The target was an SGNH hydrolase-type esterase domain-containing protein from Clupeocephala.

Target sequence: MTAVGKPISSEPKNVWICGHSLVYWAESRAKSPEVGMQLGMDPSKVTVWWKGIQGMTWSQLLPQLHQLKVTWPNPDILVIHLGGNDLSTESPTNLLASVKKDMTSIRSIFPHCLLVWSNILPRRVWRHSPDSHEVDLVRTTVNRRIHNIVSELGGTSVNHDNIRCGTNTGLYRANGIHLSPKGIDVFNLNLQDFLEKWELENSKNSPDV

Starting minibinder: MSEELARLLREALEKYRREGASEESARLAREAYREALDDEESVREAVEELQDLIDDIASPEEFEEQAEKILRSR

Modelled complex:
């Protein structure tokens, strides 16, 4: 049995959180003291980098990642929360084909990165579609298929089953589209829980020297 | 409504007509909301709604309708 050549990292791991308006507002909300912009993580172990763009669609992701790569340290974890703005205007087939192609490219750009799909959230209202139930069925199918795509590339998903869009949950604003501050806190806690679990598993697998 | 709020709303509207939802139109709408903090609750809420329209990639027509409604309410 040999331990020769096993890397031992002493640098903090870099987590990129990229996506549309929810990521923008999630970063803004995290400035409050409950969770913080590092999602409660020990900064000697993890550094969190946020890039939320209001109104972002899937096609903007790769160009944005190329830009961020110029100025940010390479990610050890890339969390992607995106696709919600595409569901009512893009066919599911075209969206999934684009995701498969682009995730494969991202794997090539960041060969040592854990790809993490943050599931598209439900909405009571979908701005560009008269049939919210149909879009919700598409959403669940798309999340499942993207989970499969990401898993085949060695990645994983974060589900948000605790974020329900019913009118009596308090998690959504009155418009039925966007999360309330309370809903954003749950979203951020879901990401924190994921990172804590990952960090615990990562420290179990690391030589303690 | 302050002169600065009206200026920001007109500028945001111009940018939205040209570019739709963009980082610059989003910035202008955020600045408008900050300027609206001392205004009536109905004005603050109406200006805040511009952010929701940007977040959802609303059509230029939808954004224009909301922005002009605020400007005319003065």
């Amino acid at each position: 049995m040999t331990a020769v050549g096993k890397p031992i990292s002493s640098e903090p791991k870099n987590v990129w959180i990229c996506g549309h308006s929810l990521v923008y507002w999630a970063e803004s909300r995290a400035k409050s003291p409950e969770v913080g912009m590092q999602l409660g993580m020990d900064p000697s172990k993890v550094t969190v980098w946020w890039k939320g763009i209001q109104g972002m669609t899937w096609s903007q992701l790769l160009p944005q990642l190329h830009q961020l790569k110029v100025t940010w340290p390479n990610p050890d974890i890339l969390v992607i929360h995106l696709g919600g703005n595409d569901l009512s205007t893009e066919s599911p087939t075209n969206l999934l084909a684009s995701v498969k192609k682009d995730m494969t490219s991202i794997r090539s750009i960041f060969p040592h990165c854990l790809l993490v799909w943050s599931n598209i959230l439900p909405r009571r209202v979908w701005r560009h579609s008269p049939d919210s139930h149909e879009v919700d069925l598409v959403r669940t199918t798309v999340n499942r298929r993207i989970h499969n795509i990401v898993s085949e590339l060695g990645g994983t998903s974060v589900n948000h089953d605790n974020i329900r869009c019913g009118t009596n949950t308090g998690l959504y604003r009155a418009n039925g589209i966007h999360l309330s501050p309370k809903g954003i806190d749950v979203f951020n806690l879901n990401l924190q829980d994921f990172l804590e679990k990952w960090e615990l598993e990562n420290s179990k697998n690391s030589p303690d020297v | 409504m302050s002169e600065e709020l009206a200026r920001l709303l007109r500028e945001a509207l111009e940018k939205y007509r040209r570019e739709g939802a963009s980082e610059e139109s989003a910035r202008l709408a955020r600045e408008a909301y900050r300027e609206a903090l001392d205004d009536e609750e109905s004005v603050r809420e109406a200006v805040e709604e511009l952010q929701d329209l940007i977040d959802d990639i609303a059509s230029p027509e939808e954004f224009e309708e909301q922005a002009e409604k605020i400007l005319r309410s003065r």

Every structure here, and every gain, loss or tie in binding, was computed rather than measured.

What E48H and I57R did together, basically, was boost predicted binding. Binder position 48, in helix 3, only grazed target R173 before and after. In the binder's loop, R57 kept the isoleucine's contacts with target G55, N85 and H128, while adding packing on target T57 and a hydrogen bond to the G55 backbone. A long polar side chain plausibly suited this spot, though neither substitution was tested alone. Both entered the working design.

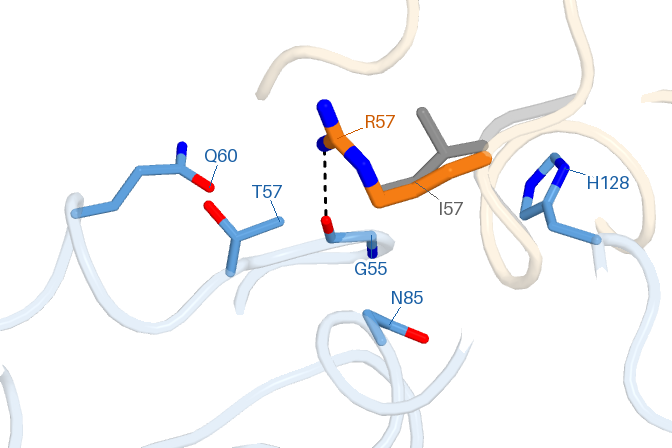
I57R near target G55, T57, N85 and H128, with the old side chain gray, the new one orange and target residues blue. Dashes in these pictures mark polar contacts in a single prediction; the text follows the consensus of the predictions, so the two can differ.

Next to the working design, the D56W and A58E design was predicted to bind far worse, and no reliable pose emerged. Binder D56, in helix 3, had formed salt bridges with target R123 and R127, whereas A58 in the loop had only brushed R127. Tryptophan could not supply that charge pairing, a likely cost, but the two effects could not be separated.

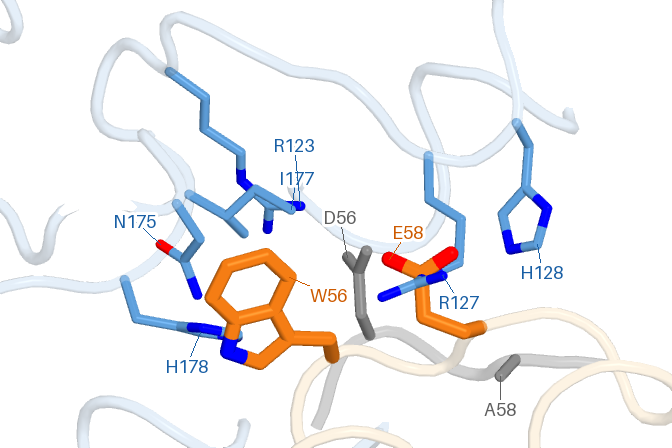
D56W and A58E, laid onto the earlier pose, near target R123, R127 and I177.

When A26F and R30E were modeled, the complex was destabilized and its arrangement became uncertain. In binder helix 2, A26 had rested against target Q54, and R30 had hydrogen-bonded to target Y24 and Q54. Added bulk, reversed charge or both may have disturbed this patch.

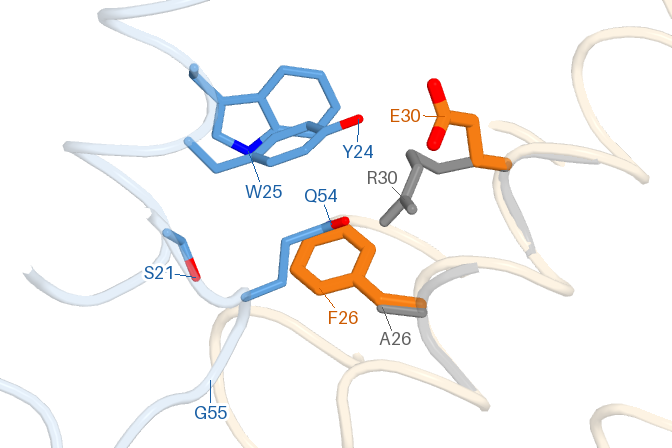
A26F and R30E, laid onto the earlier pose, near target Y24 and Q54.

The effect of A58Q and E62W on predicted binding was a large reduction, with no dependable placement of the binder. Binder E62, in helix 4, had formed a salt bridge with target R127. Removing that acid while enlarging nearby position 58 may have left the arginine poorly accommodated.

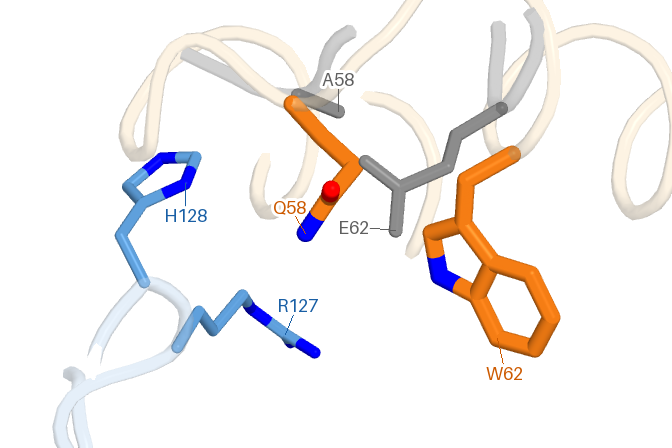
A58Q and E62W near target R127 and H128.

What D38P and R57G did was cut predicted binding sharply, leaving the pose unresolved. Binder D38 had made no lasting target contact, but proline could have distorted helix 2. Glycine removed the side chain that had lain against target G55, T57 and N85, and may also have loosened the loop.

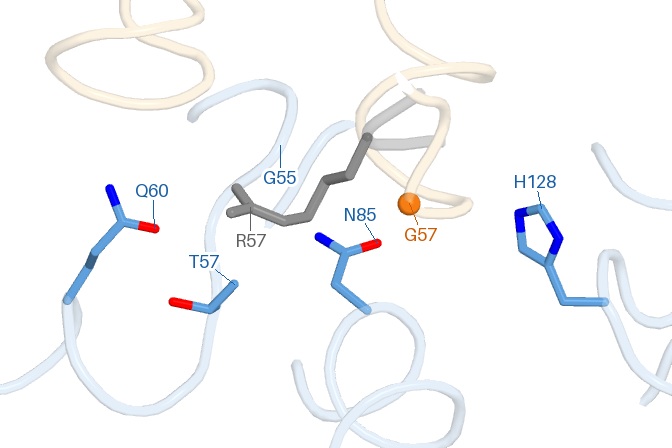
R57G near target G55, T57 and N85.

Compared with the working design, the E23R and R57S design was expected to bind far worse and had no trustworthy pose. Binder E23, in helix 2, had paired with target K51 and packed against target I53, so arginine there would have faced a like charge. Serine also shortened the reach of binder position 57, and this design alone could not apportion the loss.

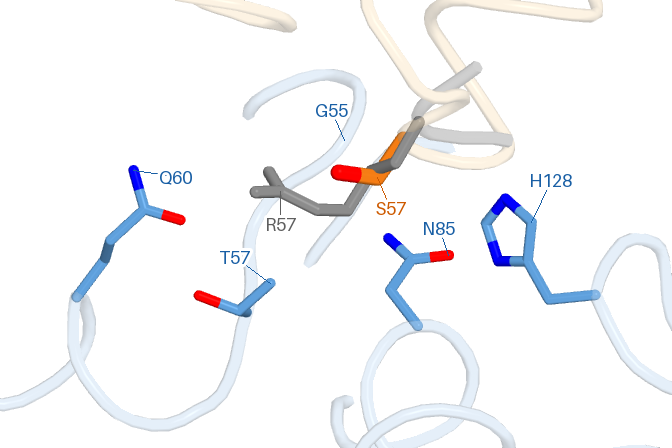
R57S near target G55, T57 and N85.

When D52R and A58F were modeled, the complex was greatly destabilized, with no clear docking arrangement. Binder D52, in helix 3, had formed a salt bridge with target R173 and leaned on H178. Arginine probably turned attraction into repulsion, although phenylalanine near target R127 could also have contributed.

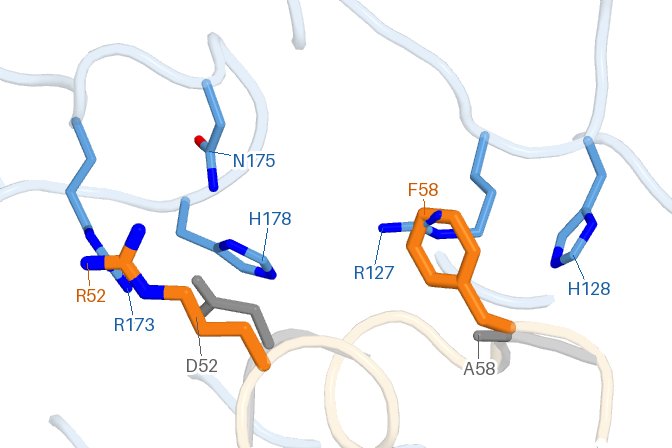
D52R and A58F, laid onto the earlier pose, near target R127, R173 and H178.

The effect of A26L and Q51A, judged against the working design, was a steep fall in predicted binding, without a credible pose. Binder Q51, in helix 3, had packed against target W25 and hydrogen-bonded to target Q54. Alanine was probably too short to do either, while leucine at binder position 26 may have crowded the same glutamine.

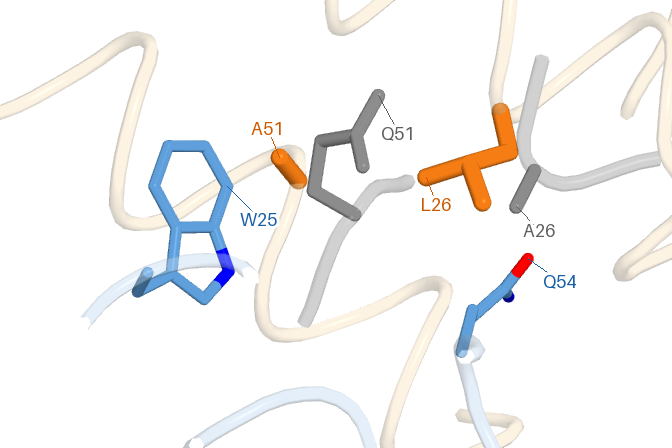
A26L and Q51A near target W25 and Q54.

What R57S did on its own was leave predicted binding about as it was. Serine kept the hydrogen bond to the target's G55 backbone and the packing on G55 and N85, but lost target T57 and H128. New contacts elsewhere, including a hydrogen bond from binder E62 to H128, may have compensated. Arginine thus appeared dispensable, which pointed to E23R as the main problem in the earlier pair. The working design kept R57.

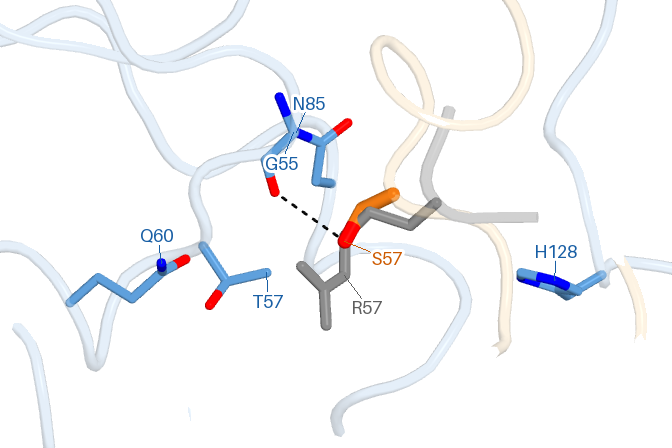
R57S near target G55, T57, N85 and H128.

Next to the working design, the E23A and D56Q design was predicted to bind much more weakly, and could not be placed with confidence. Two binder acids were neutralized at once, one that had paired with target K51 and one with target R123 and R127. Glutamine could still offer hydrogen bonds, but not the charge these partners seemed to favor.

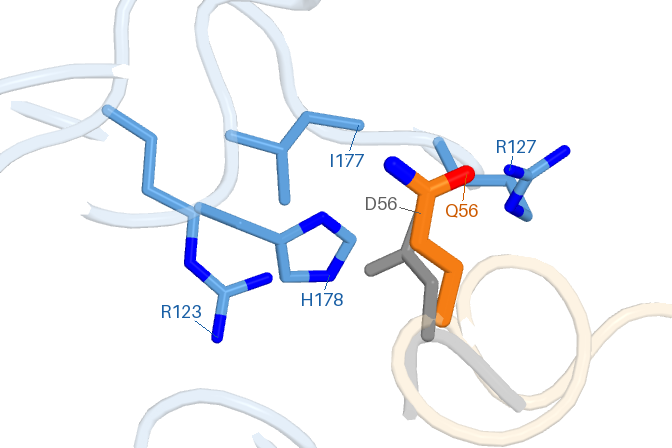
D56Q, laid onto the earlier pose, near target R123 and R127.

When A26V was modeled, the complex was strongly destabilized and no convincing pose remained. The binder's alanine had packed against target Q54, and valine added just two methyl groups. This single substitution suggested very little spare room, although valine's poorer fit to a helix may also have mattered.

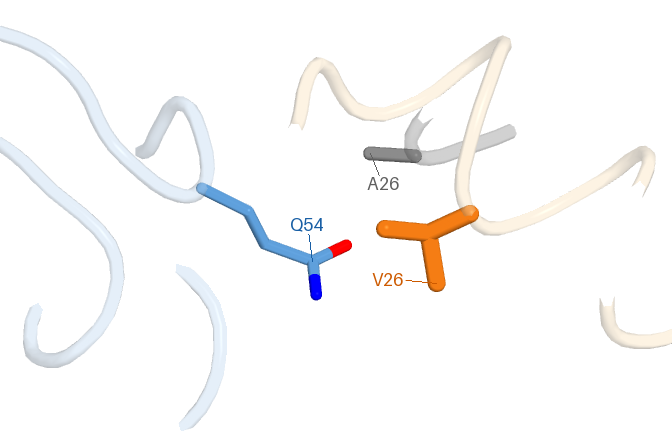
A26V, laid onto the earlier pose, near target Q54.

The effect of D55Q and A58I on computed binding was a large reduction, and the pose was unreliable. Binder D55, in helix 3, had hydrogen-bonded to target S21, W25 and Q54 and packed against H178. A longer, neutral side chain may have broken that network, but the bulkier residue at binder position 58 clouded the interpretation.

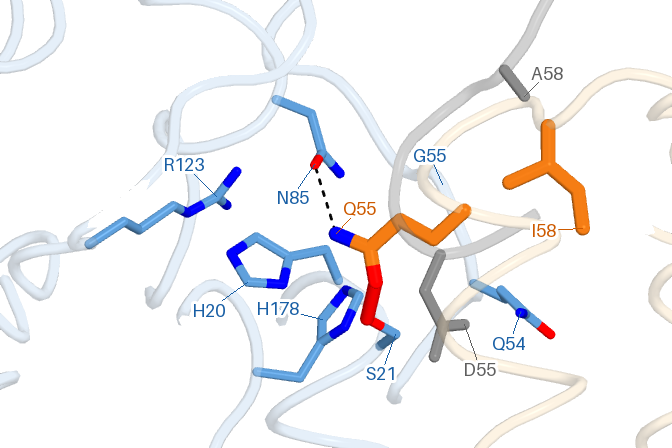
D55Q and A58I near target S21, Q54 and H178.

What I54T did was reduce predicted binding. The isoleucine, in binder helix 3, had only lightly touched target Q54 and G55, and threonine retained just the G55 contact. Elsewhere some contacts formed and others vanished, including the hydrogen bond from binder Q51 to target Q54. The direct contacts explained little, so the isoleucine may have helped position its neighbors.

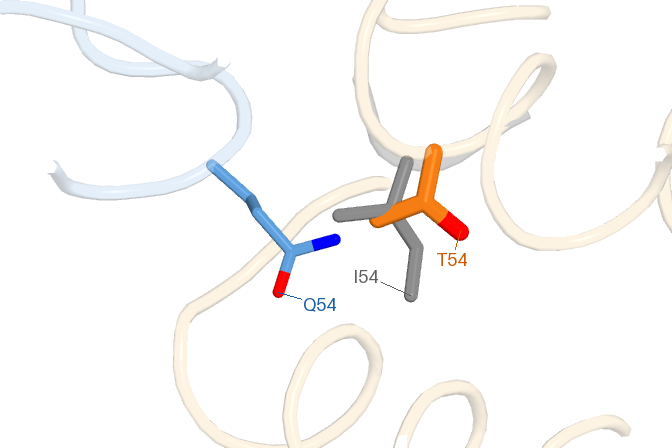
I54T near target Q54.

Compared with the working design, the Q51M design was predicted to bind far better. Glutamine had packed on target W25 and hydrogen-bonded to Q54, while methionine packed against target Y24, W25 and Q54 together. Its flexible, nonpolar chain probably suited the two aromatic rings, enough to outweigh hydrogen bonds lost by binder R30 and D55. Binder Y33 also came to rest on W25, and E23 gained a hydrogen bond to target Q64. Q51M joined the working design.

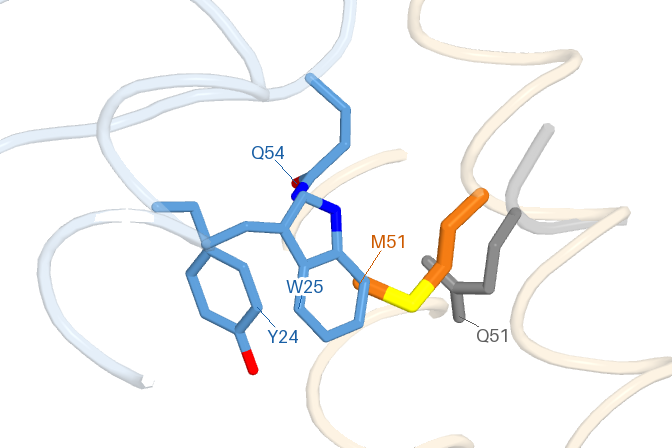
Q51M near target Y24, W25 and Q54.

When A26F was modeled alone on this background, the complex was severely destabilized. Phenylalanine reached target G55 as well as Q54, but binder E23 lost its bond to target Q64, binder D52 its bond to target N175, and binder I54 its packing on target Q54. The ring seemed to gain local contact by displacing the wider interface.

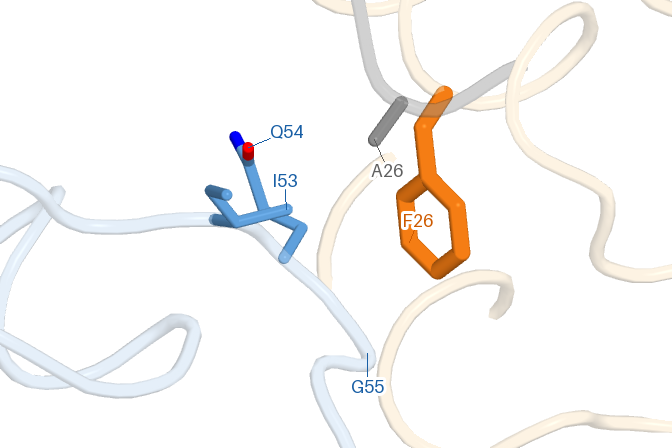
A26F near target I53, Q54 and G55.

The effect of A26T and R30T, judged against the working design, was a large drop in expected binding. Binder T26 still touched target Q54, but T30 kept only the packing on target Y24, giving up the arginine's contacts with Q54. The bonds to target Q64 and N175 disappeared again. Threonine may have been too large at the first position and too short at the second.

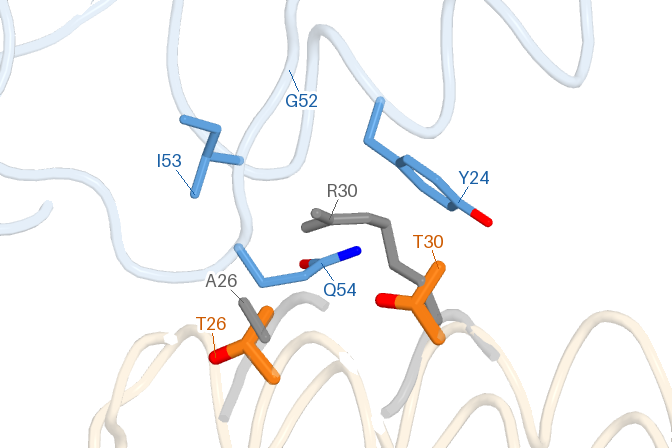
A26T and R30T near target Y24 and Q54.

What R30Q and D56E did was improve predicted binding. Binder Q30 kept the packing on target Y24 and the hydrogen bond to Q54, and added a bond to the backbone of target G52. Binder E56 lost the salt bridge to target R123, but held on to R127, I177 and H128 and gained packing on H178. Each apparently preserved useful chemistry with a different reach, so neither could take sole credit. Both were carried forward.

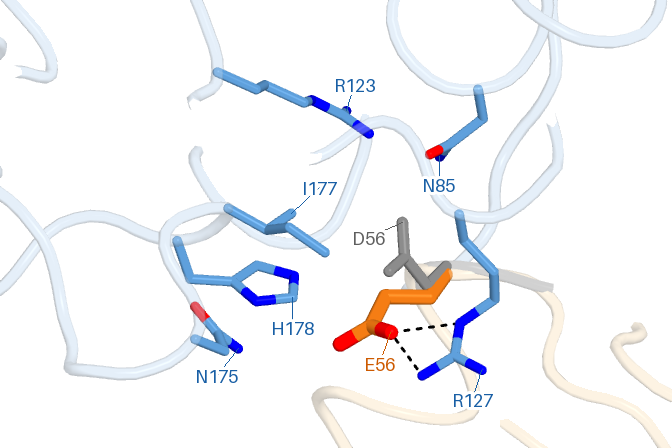
D56E near target R123, R127, I177 and H178.

Next to the working design, the H48N and D52P design was predicted to bind far worse, with no well-defined pose. Binder H48 had by then packed against target W25 and R173, and asparagine offered less surface. Proline removed the acid paired with R173 and probably disrupted helix 3 as well.

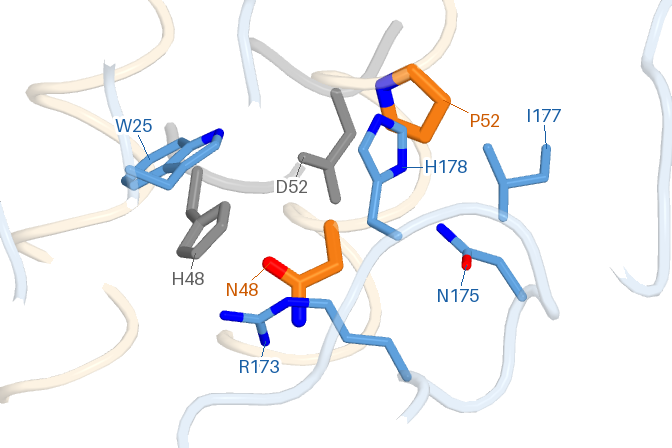
H48N and D52P near target W25, R173 and H178.

The best design overall carried R30Q, E48H, Q51M, D56E and I57R. It was predicted to bind far better than the start, with a confidently modeled interface.

Final sequence: MSEELARLLREALEKYRREGASEESARLAQEAYREALDDEESVREAVHELMDLIDERASPEEFEEQAEKILRSR

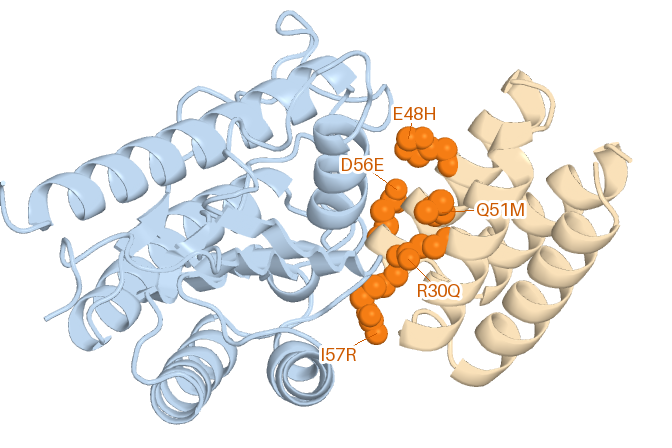
The final complex, with the target pale blue, the binder pale orange and side chains that differ from the start as orange spheres.

The predictions favored a nonpolar side chain at binder position 51, where methionine against target Y24 and W25 gave the clearest single gain. Beside target Q54, they favored a small alanine at binder position 26, isoleucine over threonine at 54, and a polar residue with enough reach, such as glutamine, at 30. Binder position 57 accepted arginine or serine, both of which bonded to the target's G55 backbone.

The models also favored keeping the binder's acids, though this evidence came from paired substitutions: D52 facing target R173, E56 and E62 facing R127, D55 bonding to S21 and H178, and E23 near K51 and Q64. The changes to avoid were extra bulk at binder position 26, loss or reversal of those negative charges and, more tentatively, proline in the helices or larger residues at binder position 58.